Biochemist: The target is a MoaD/ThiS family protein from Gallionellaceae, or possibly one domain of it, with this sequence: MNKFFRSLFGFSLESRHEIEIMYFGRVSDFLMMTSERVGISMEKYTLEQMLNRLRKRGDRWAYELDNSYVICLINGKNALLSDNLKAGDEVGIYSRESMFEM

Our starting minibinder is: HFEQLKAFAEKFFAGIEEEDLNPLQREAYASVRALFARLEAAHREGSPEGRERYEQVLPSFSRPVRFLHRLVFGTPLEEALA

This is the structural model for those sequences.
């Protein structure tokens, strides 16, 4: 594998106790962010706990990331709030409006 | 190097039929397309400011590409690049 692509896409095997969060559509627009890496500080860390921490950042985050407004995927698959997160997981957060864009 | 990125992106997009994507796949695809266009524009500028902008946007492109690959193909991008 090309060294450039390994660095670019984060294929490093080093653990950093981090997950990647991608924001799409309305969520990305209103939070003014497309992606970020956040640390996991707990031995057991659920999607619900992650969302709760993000919502505490401010009123905009609390509004846009309300459970009734978002769809979350972990590693490209539908996720439950009770699902555990581990280092290297990729979380995608969409507005439920994305389901009706077609 | 931008030439390597461009070659990757062209092949990556050629492997995806936009018309077959579900709404969530399509939204991620649109995001990836838009971010690549920004990278290309920054590179094409050919200035120190353009190069700085390119480097700032590059991580914002790479993360959703990994996610989109898994979402569309069901496998890690790493396997496709091996």
């Amino acid at each position: 594998m090309n060294k450039f692509f390994r660095s670019l896409f984060g294929f490093s095997l080093e653990s950093r106790h981090e997950i990647e969060i991608m924001y799409f559509g309305r969520v990305s627009d209103f939070l003014m962010m497309t992606s970020e890496r956040v640390g996991i500080s707990m031995e057991k860390y659920t999607l619900e706990q992650m969302l709760n921490r993000l919502r505490k950042r401010g009123d905009r985050w609390a509004y846009e990331l309300d459970n009734s407004y978002v769809i979350c995927l972990i590693n490209g698959k539908n996720a439950l709030l009770s699902d555990n997160l581990k280092a290297g997981d990729e979380v995608g957060i969409y507005s439920r409006e994305s389901m009706f864009e077609m | 190097h931008f030439e390597q990125l461009k070659a990757f992106a062209e092949k990556f997009f050629a492997g995806i039929e936009e018309e077959d994507l579900n709404p969530l796949q399509r939204e991620a695809y649109a995001s990836v397309r838009a971010l690549f266009a920004r990278l290309e524009a920054a590179h094409r500028e050919g200035s120190p400011e353009g190069r700085e902008r390119y480097e700032q946007v590059l991580p914002s492109f790479s993360r959703p590409v990994r996610f989109l690959h898994r979402l569309v193909f069901g496998t890690p991008l790493e396997e496709a690049l091996a």

Where do they meet?

Structural biologist: Every structure and binding effect here is a prediction, not a measurement. The binder's first, third and fourth helices surround a hydrophobic stretch of the target: Phe4, Phe5, Leu8, Phe9 and Phe11. Its second and third helices cover target strands bearing Met22, Phe24, Leu73 and Tyr94, with acidic Glu20 and Glu90 alongside.

Biochemist: What happens with Q4W and A28L in the binder?

Structural biologist: The pair is expected to reduce affinity sharply. Binder Gln4, in the first helix, hydrogen-bonds to target Asn2 and touches Phe4, while binder Ala28, in the second, rests against target Phe24. Larger side chains might crowd either spot, but the mutant has no reliable placement, and neither mutation can be singled out.

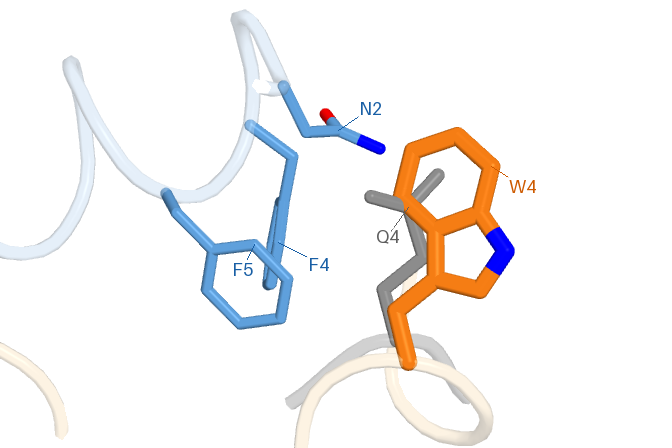
Q4W near target Asn2, Phe4 and Phe5, with the old side chain gray, the new one orange and target residues blue. The close-ups each come from a single predicted structure, whose polar contacts are dashed; the text counts only contacts that most of the models share.

Biochemist: And L24K?

Structural biologist: It is expected to reduce affinity. The binder's Leu24, in the second helix, nestles among target Leu73, Tyr94 and Met99, with a backbone hydrogen bond to Tyr94. The lysine's position is uncertain, but a charge probably suits those hydrophobic neighbors poorly.

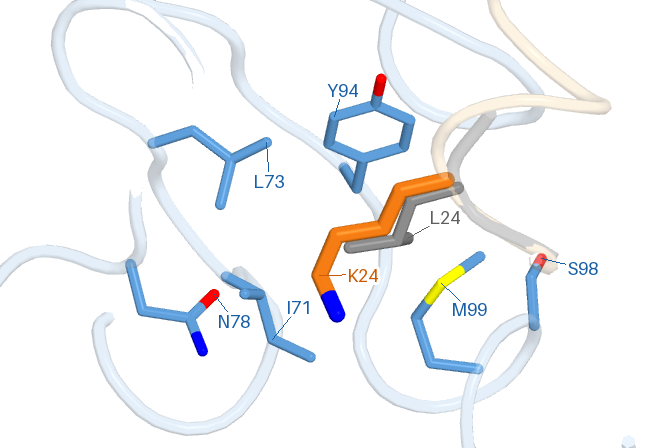
L24K with target Leu73, Tyr94 and Met99.

Biochemist: What about L77P with E78D, in the fourth helix?

Structural biologist: A large drop in affinity is expected. Binder Leu77 covers target Phe9 and Phe11, and binder Glu78 also touches Phe11. Proline can disrupt a helix and aspartate has less reach than glutamate, though without a dependable model of this complex, both explanations are guesses.

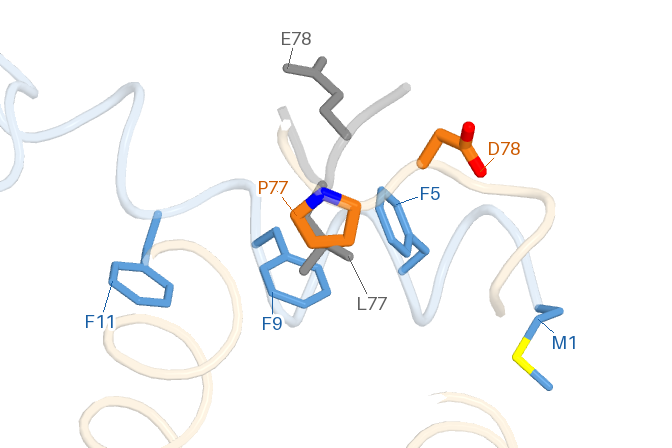
L77P and E78D beside target Phe5, Phe9 and Phe11.

Biochemist: How does H1D with R66K fare?

Structural biologist: That design is expected to enhance affinity greatly, and it becomes the baseline. Binder residue 1 only grazes target Phe4, before and after. In the third helix, Lys66 keeps the arginine's hydrogen bond to the target's Phe9 backbone, its contacts with Phe9 and Phe11, and its salt bridge to Glu20, but gives up Glu90. Binder Pro64 also gains contact with target Phe24. The slimmer lysine may fit better, or aspartate may stabilize the start of the first helix; the contacts don't settle it.

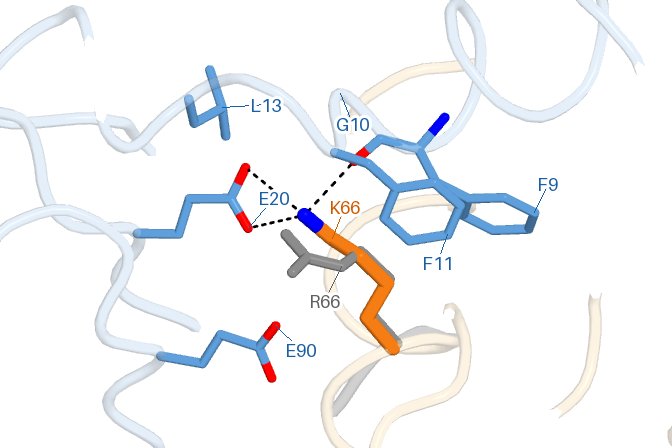
R66K among target Phe9, Phe11, Glu20 and Glu90.

Biochemist: On that baseline, what does L81M do?

Structural biologist: Expected affinity is essentially unchanged, so leucine stays. In the fourth helix it touches target Met1, Phe9 and Phe11; methionine keeps these and reaches Phe5 too. Either flexible hydrophobic side chain seems adequate.

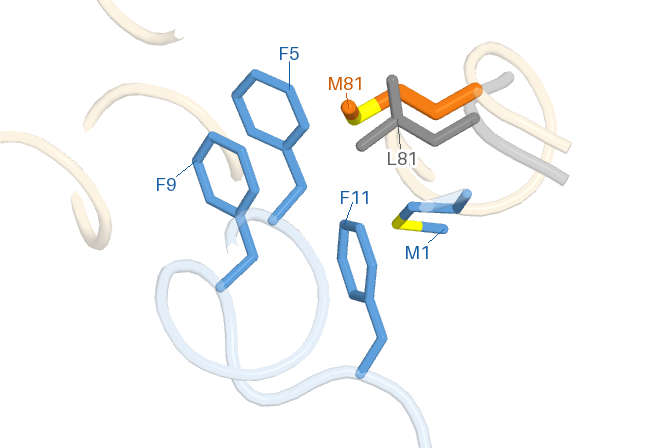
L81M against target Met1, Phe5, Phe9 and Phe11.

Biochemist: And Q4A together with K66R?

Structural biologist: They are expected to reduce affinity substantially. Binder Ala4 still touches target Phe4 but loses the hydrogen bond to Asn2. Binder Arg66 retains the Phe9 and Phe11 contacts while switching its salt bridge from target Glu20 to Glu90. Nearby, binder Ser60, Arg63 and Pro64 lose contact with target Thr34, Met22 and Phe24, respectively. That fits a preference for lysine at 66, although Q4A could contribute.

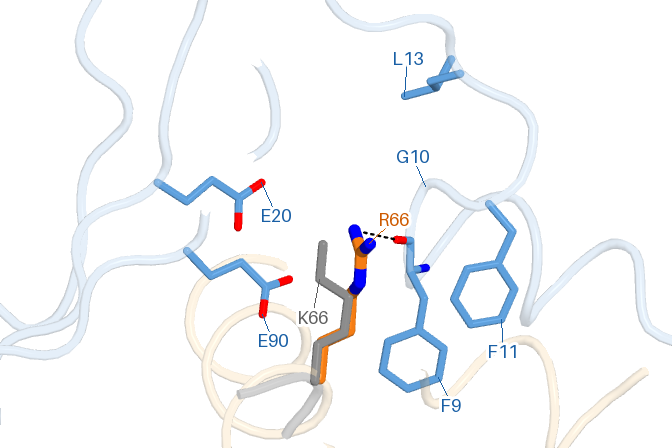
K66R with target Phe9, Phe11, Glu20 and Glu90.

Biochemist: What comes of F67Y plus L81T?

Structural biologist: Affinity is expected to fall steeply. Binder Phe67, in the third helix, lies centrally on the target's strands, touching Met22, Phe24, Leu73, Gly92 and Tyr94, among others. Tyrosine could bury an unpaired hydroxyl there, while threonine at 81 offers the target's Phe9 and Phe11 less hydrophobic surface. The modelled arrangement is too uncertain to confirm either idea.

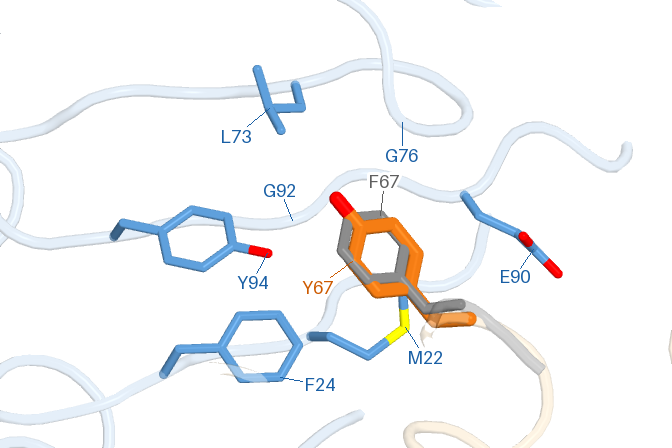
F67Y amid target Met22, Phe24, Leu73 and Tyr94.

Biochemist: How about L58F and R63Q, both in the third helix?

Structural biologist: This combination is expected to reduce affinity markedly. Binder residue 58 touches target Leu8 either way. Gln63 keeps the arginine's contacts with target Glu20 and Met22 and its hydrogen bond to Ser35, loses Glu36, and removes a positive charge near target Arg37. Binder Ser60 and Pro64 also lose hold of target Thr34 and Met22. Any relief from repulsion seems outweighed, but this design cannot separate the mutations.

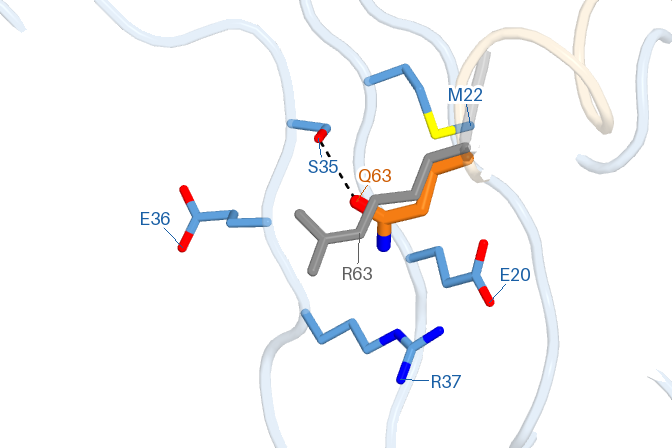
R63Q near target Glu20, Met22, Ser35, Glu36 and Arg37.

Biochemist: What is the prediction for A28K with S60I?

Structural biologist: Much lower affinity is expected. In the baseline, binder Ala28 sits against target Phe24, and binder Ser60, in the third helix, hydrogen-bonds to target Thr34. Lysine adds bulk and charge beside the ring, and isoleucine has no hydroxyl to offer. Either might matter, but no trustworthy binding geometry emerges.

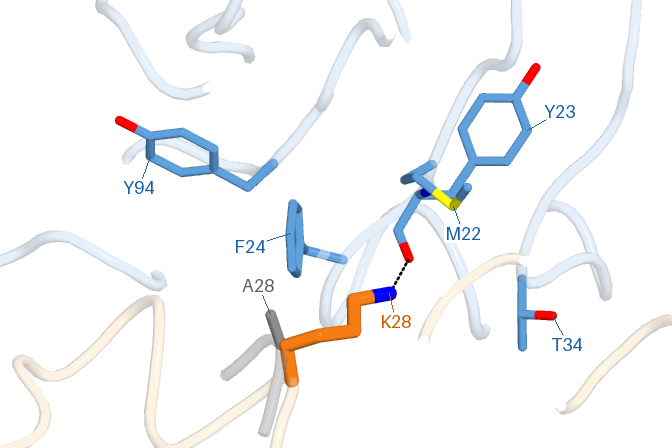
A28K beside target Met22, Phe24 and Tyr94.

Biochemist: And E78V on its own?

Structural biologist: It is expected to leave affinity about the same, and is not kept. Valine touches target Phe11 as the binder's glutamate does, suggesting that the charge is dispensable. Binder Glu27 and Phe67 lose contact with target Gly25 and Gly76, at no evident net cost.

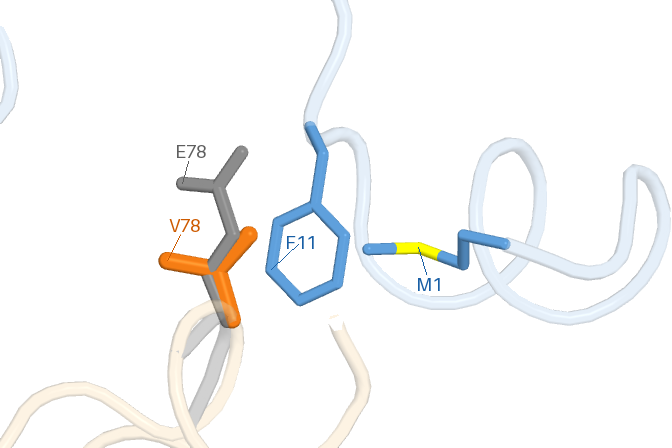
E78V next to target Met1 and Phe11.

Biochemist: What do F8M and L71F do together?

Structural biologist: Little change in affinity is expected, so the baseline stands. In the binder's first helix, Met8 preserves contact with target Phe5 and Phe9. In the third, Phe71 keeps target Gly76 and adds Leu73. Elsewhere, binder Lys66 gains a salt bridge to target Glu90, while binder Leu24 and Phe67 lose target Leu73 and Tyr94, respectively. Gains and losses may cancel.

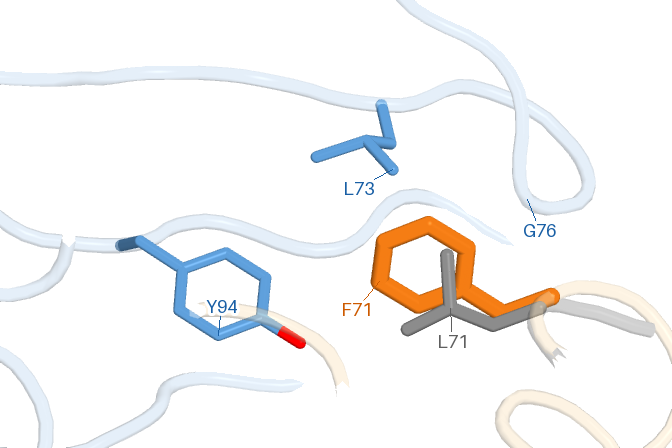
L71F with target Leu73, Gly76 and Tyr94.

Biochemist: What about L58F alone?

Structural biologist: It is expected to reduce affinity considerably. The binder's phenylalanine touches target Leu8 just as leucine does, and binder Arg26 gains contact with target Met102, so the contacts don't explain the loss. Perhaps the rigid ring fits awkwardly. This mutation could account for the earlier paired result, leaving the effect of R63Q unknown.

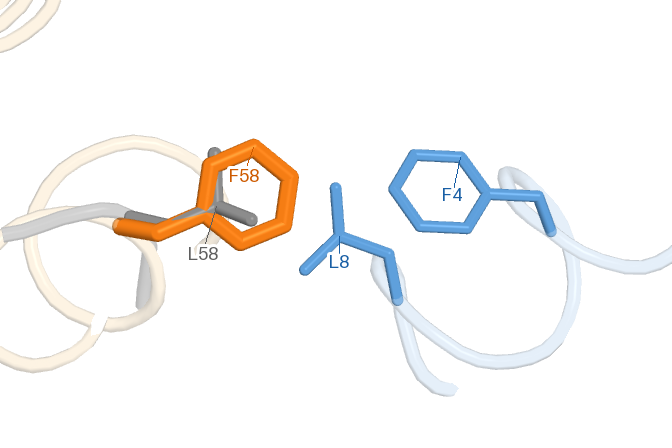
L58F near target Phe4 and Leu8.

Biochemist: How does Q4L compare with the baseline?

Structural biologist: Their expected affinities are similar, and glutamine stays. Binder Leu4 touches target Phe4 without the hydrogen bond to Asn2. That bond therefore seems optional, at least when leucine supplies hydrophobic surface, so its loss alone is a doubtful explanation for the design containing Q4A.

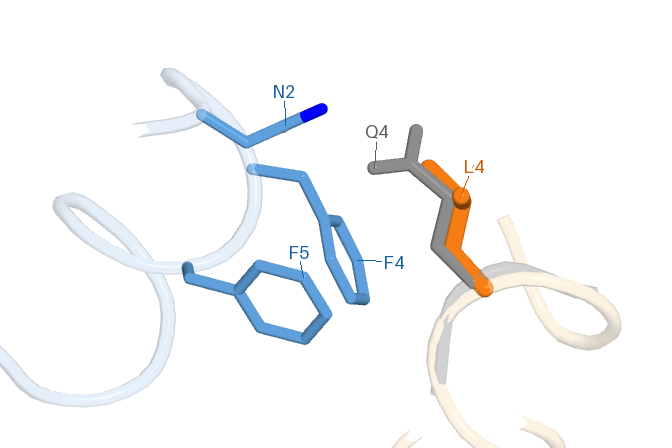
Q4L beside target Asn2, Phe4 and Phe5.

Biochemist: And E27M, in the second helix?

Structural biologist: The mutation is expected to reduce affinity strongly. Binder Glu27 lies against target Phe24, Gly25 and Tyr94 and hydrogen-bonds to Ser98. Methionine keeps the nonpolar contacts and extends them to target Ser98, Met99 and Met102, but loses the hydrogen bond. Apparently, broader contact cannot replace the carboxylate.

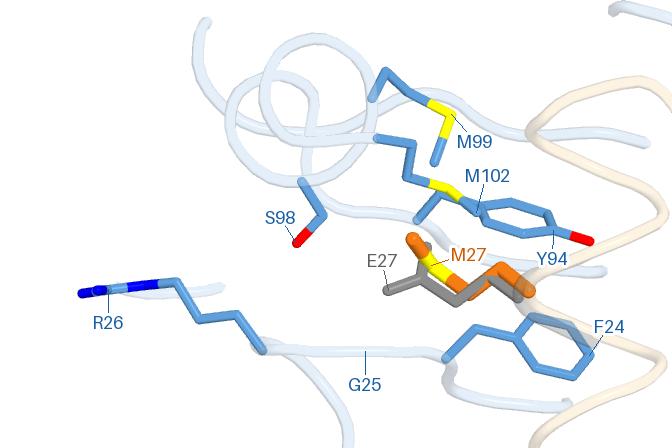
E27M among target Phe24, Gly25, Tyr94, Ser98, Met99 and Met102.

Biochemist: What happens with R70Y and E78H?

Structural biologist: A major loss of affinity is expected. Binder Arg70, in the third helix, touches target Asn75 and forms a salt bridge with Glu90, which tyrosine cannot do. Binder residue 78, beside target Phe11, tolerates valine, so I suspect R70Y more. Still, histidine could behave differently, and this design's placement is unreliable.

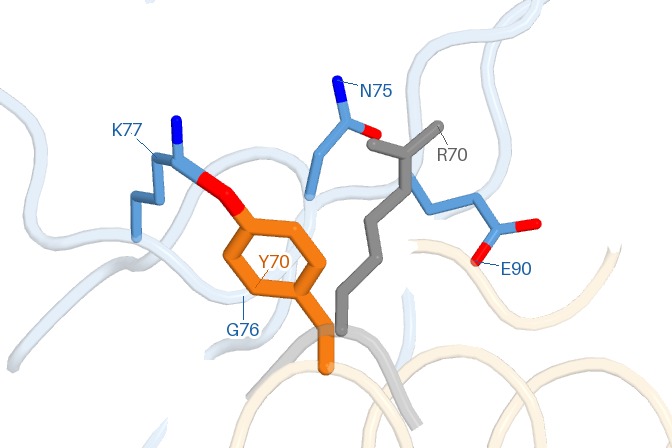
R70Y near target Asn75, Gly76 and Glu90.

Biochemist: What does P64Q do?

Structural biologist: It is expected to enhance affinity, and it joins the baseline. Binder Gln64, in the third helix, keeps proline's contacts with target Met22 and Phe24 and adds a hydrogen bond to the Thr34 backbone. Binder Leu35 now touches target Thr34, and binder Ser60 hydrogen-bonds to target Ser35, though binder Phe67 loses target Gly76. The amide probably helps secure this edge of the site, and removing proline may also relax the helix.

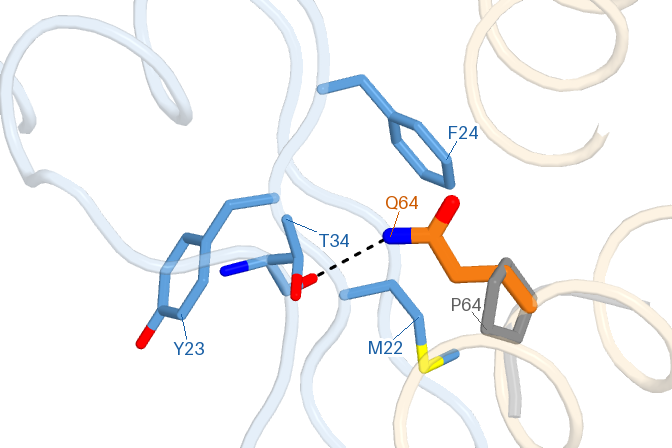
P64Q with target Met22, Tyr23, Phe24 and Thr34.

Biochemist: Which design comes out best overall?

Structural biologist: The one carrying H1D, R66K and P64Q. It is expected to enhance affinity greatly over the start, and its interface is predicted with confidence. Its sequence is: DFEQLKAFAEKFFAGIEEEDLNPLQREAYASVRALFARLEAAHREGSPEGRERYEQVLPSFSRQVKFLHRLVFGTPLEEALA

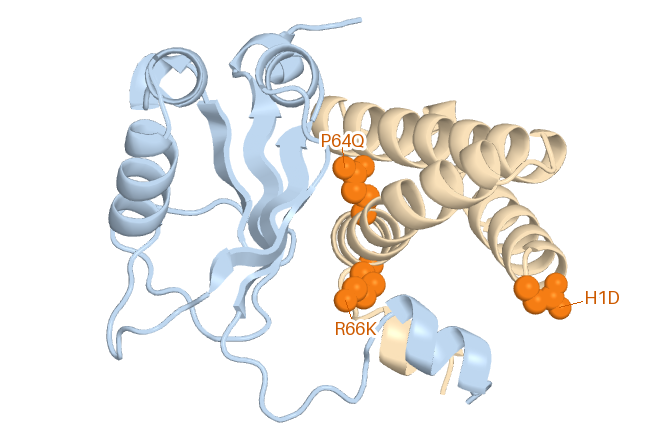
The final complex, with the target pale blue, the binder pale orange and side chains that differ from the start as orange spheres.

Biochemist: So what does this target want from a binder?

Structural biologist: The predictions favor hydrophobic cover for both surfaces. Binder Leu24 and Phe67 sit on the target's strands, with small Ala28 against target Phe24. Binder Phe8, Leu58, Leu77 and Leu81 meet the target's phenylalanine-rich stretch.

Around these, they favor well-placed polar groups: binder Glu27 for target Ser98, and Gln64 for the target's Thr34 backbone. Binder Ser60 near target Thr34, Lys66 near Glu20 and Arg70 near Glu90 also look worth keeping, as does Asp1, though their evidence comes from paired mutations.

There is some freedom in the binder: leucine at 4, valine at 78, methionine at 81, or Met8 with Phe71 changes predicted affinity little. The clearest things to avoid are lysine at 24, methionine at 27 and phenylalanine at 58. More tentatively, the predictions disfavor bulk at 28, a hydroxyl at 67 and proline at 77.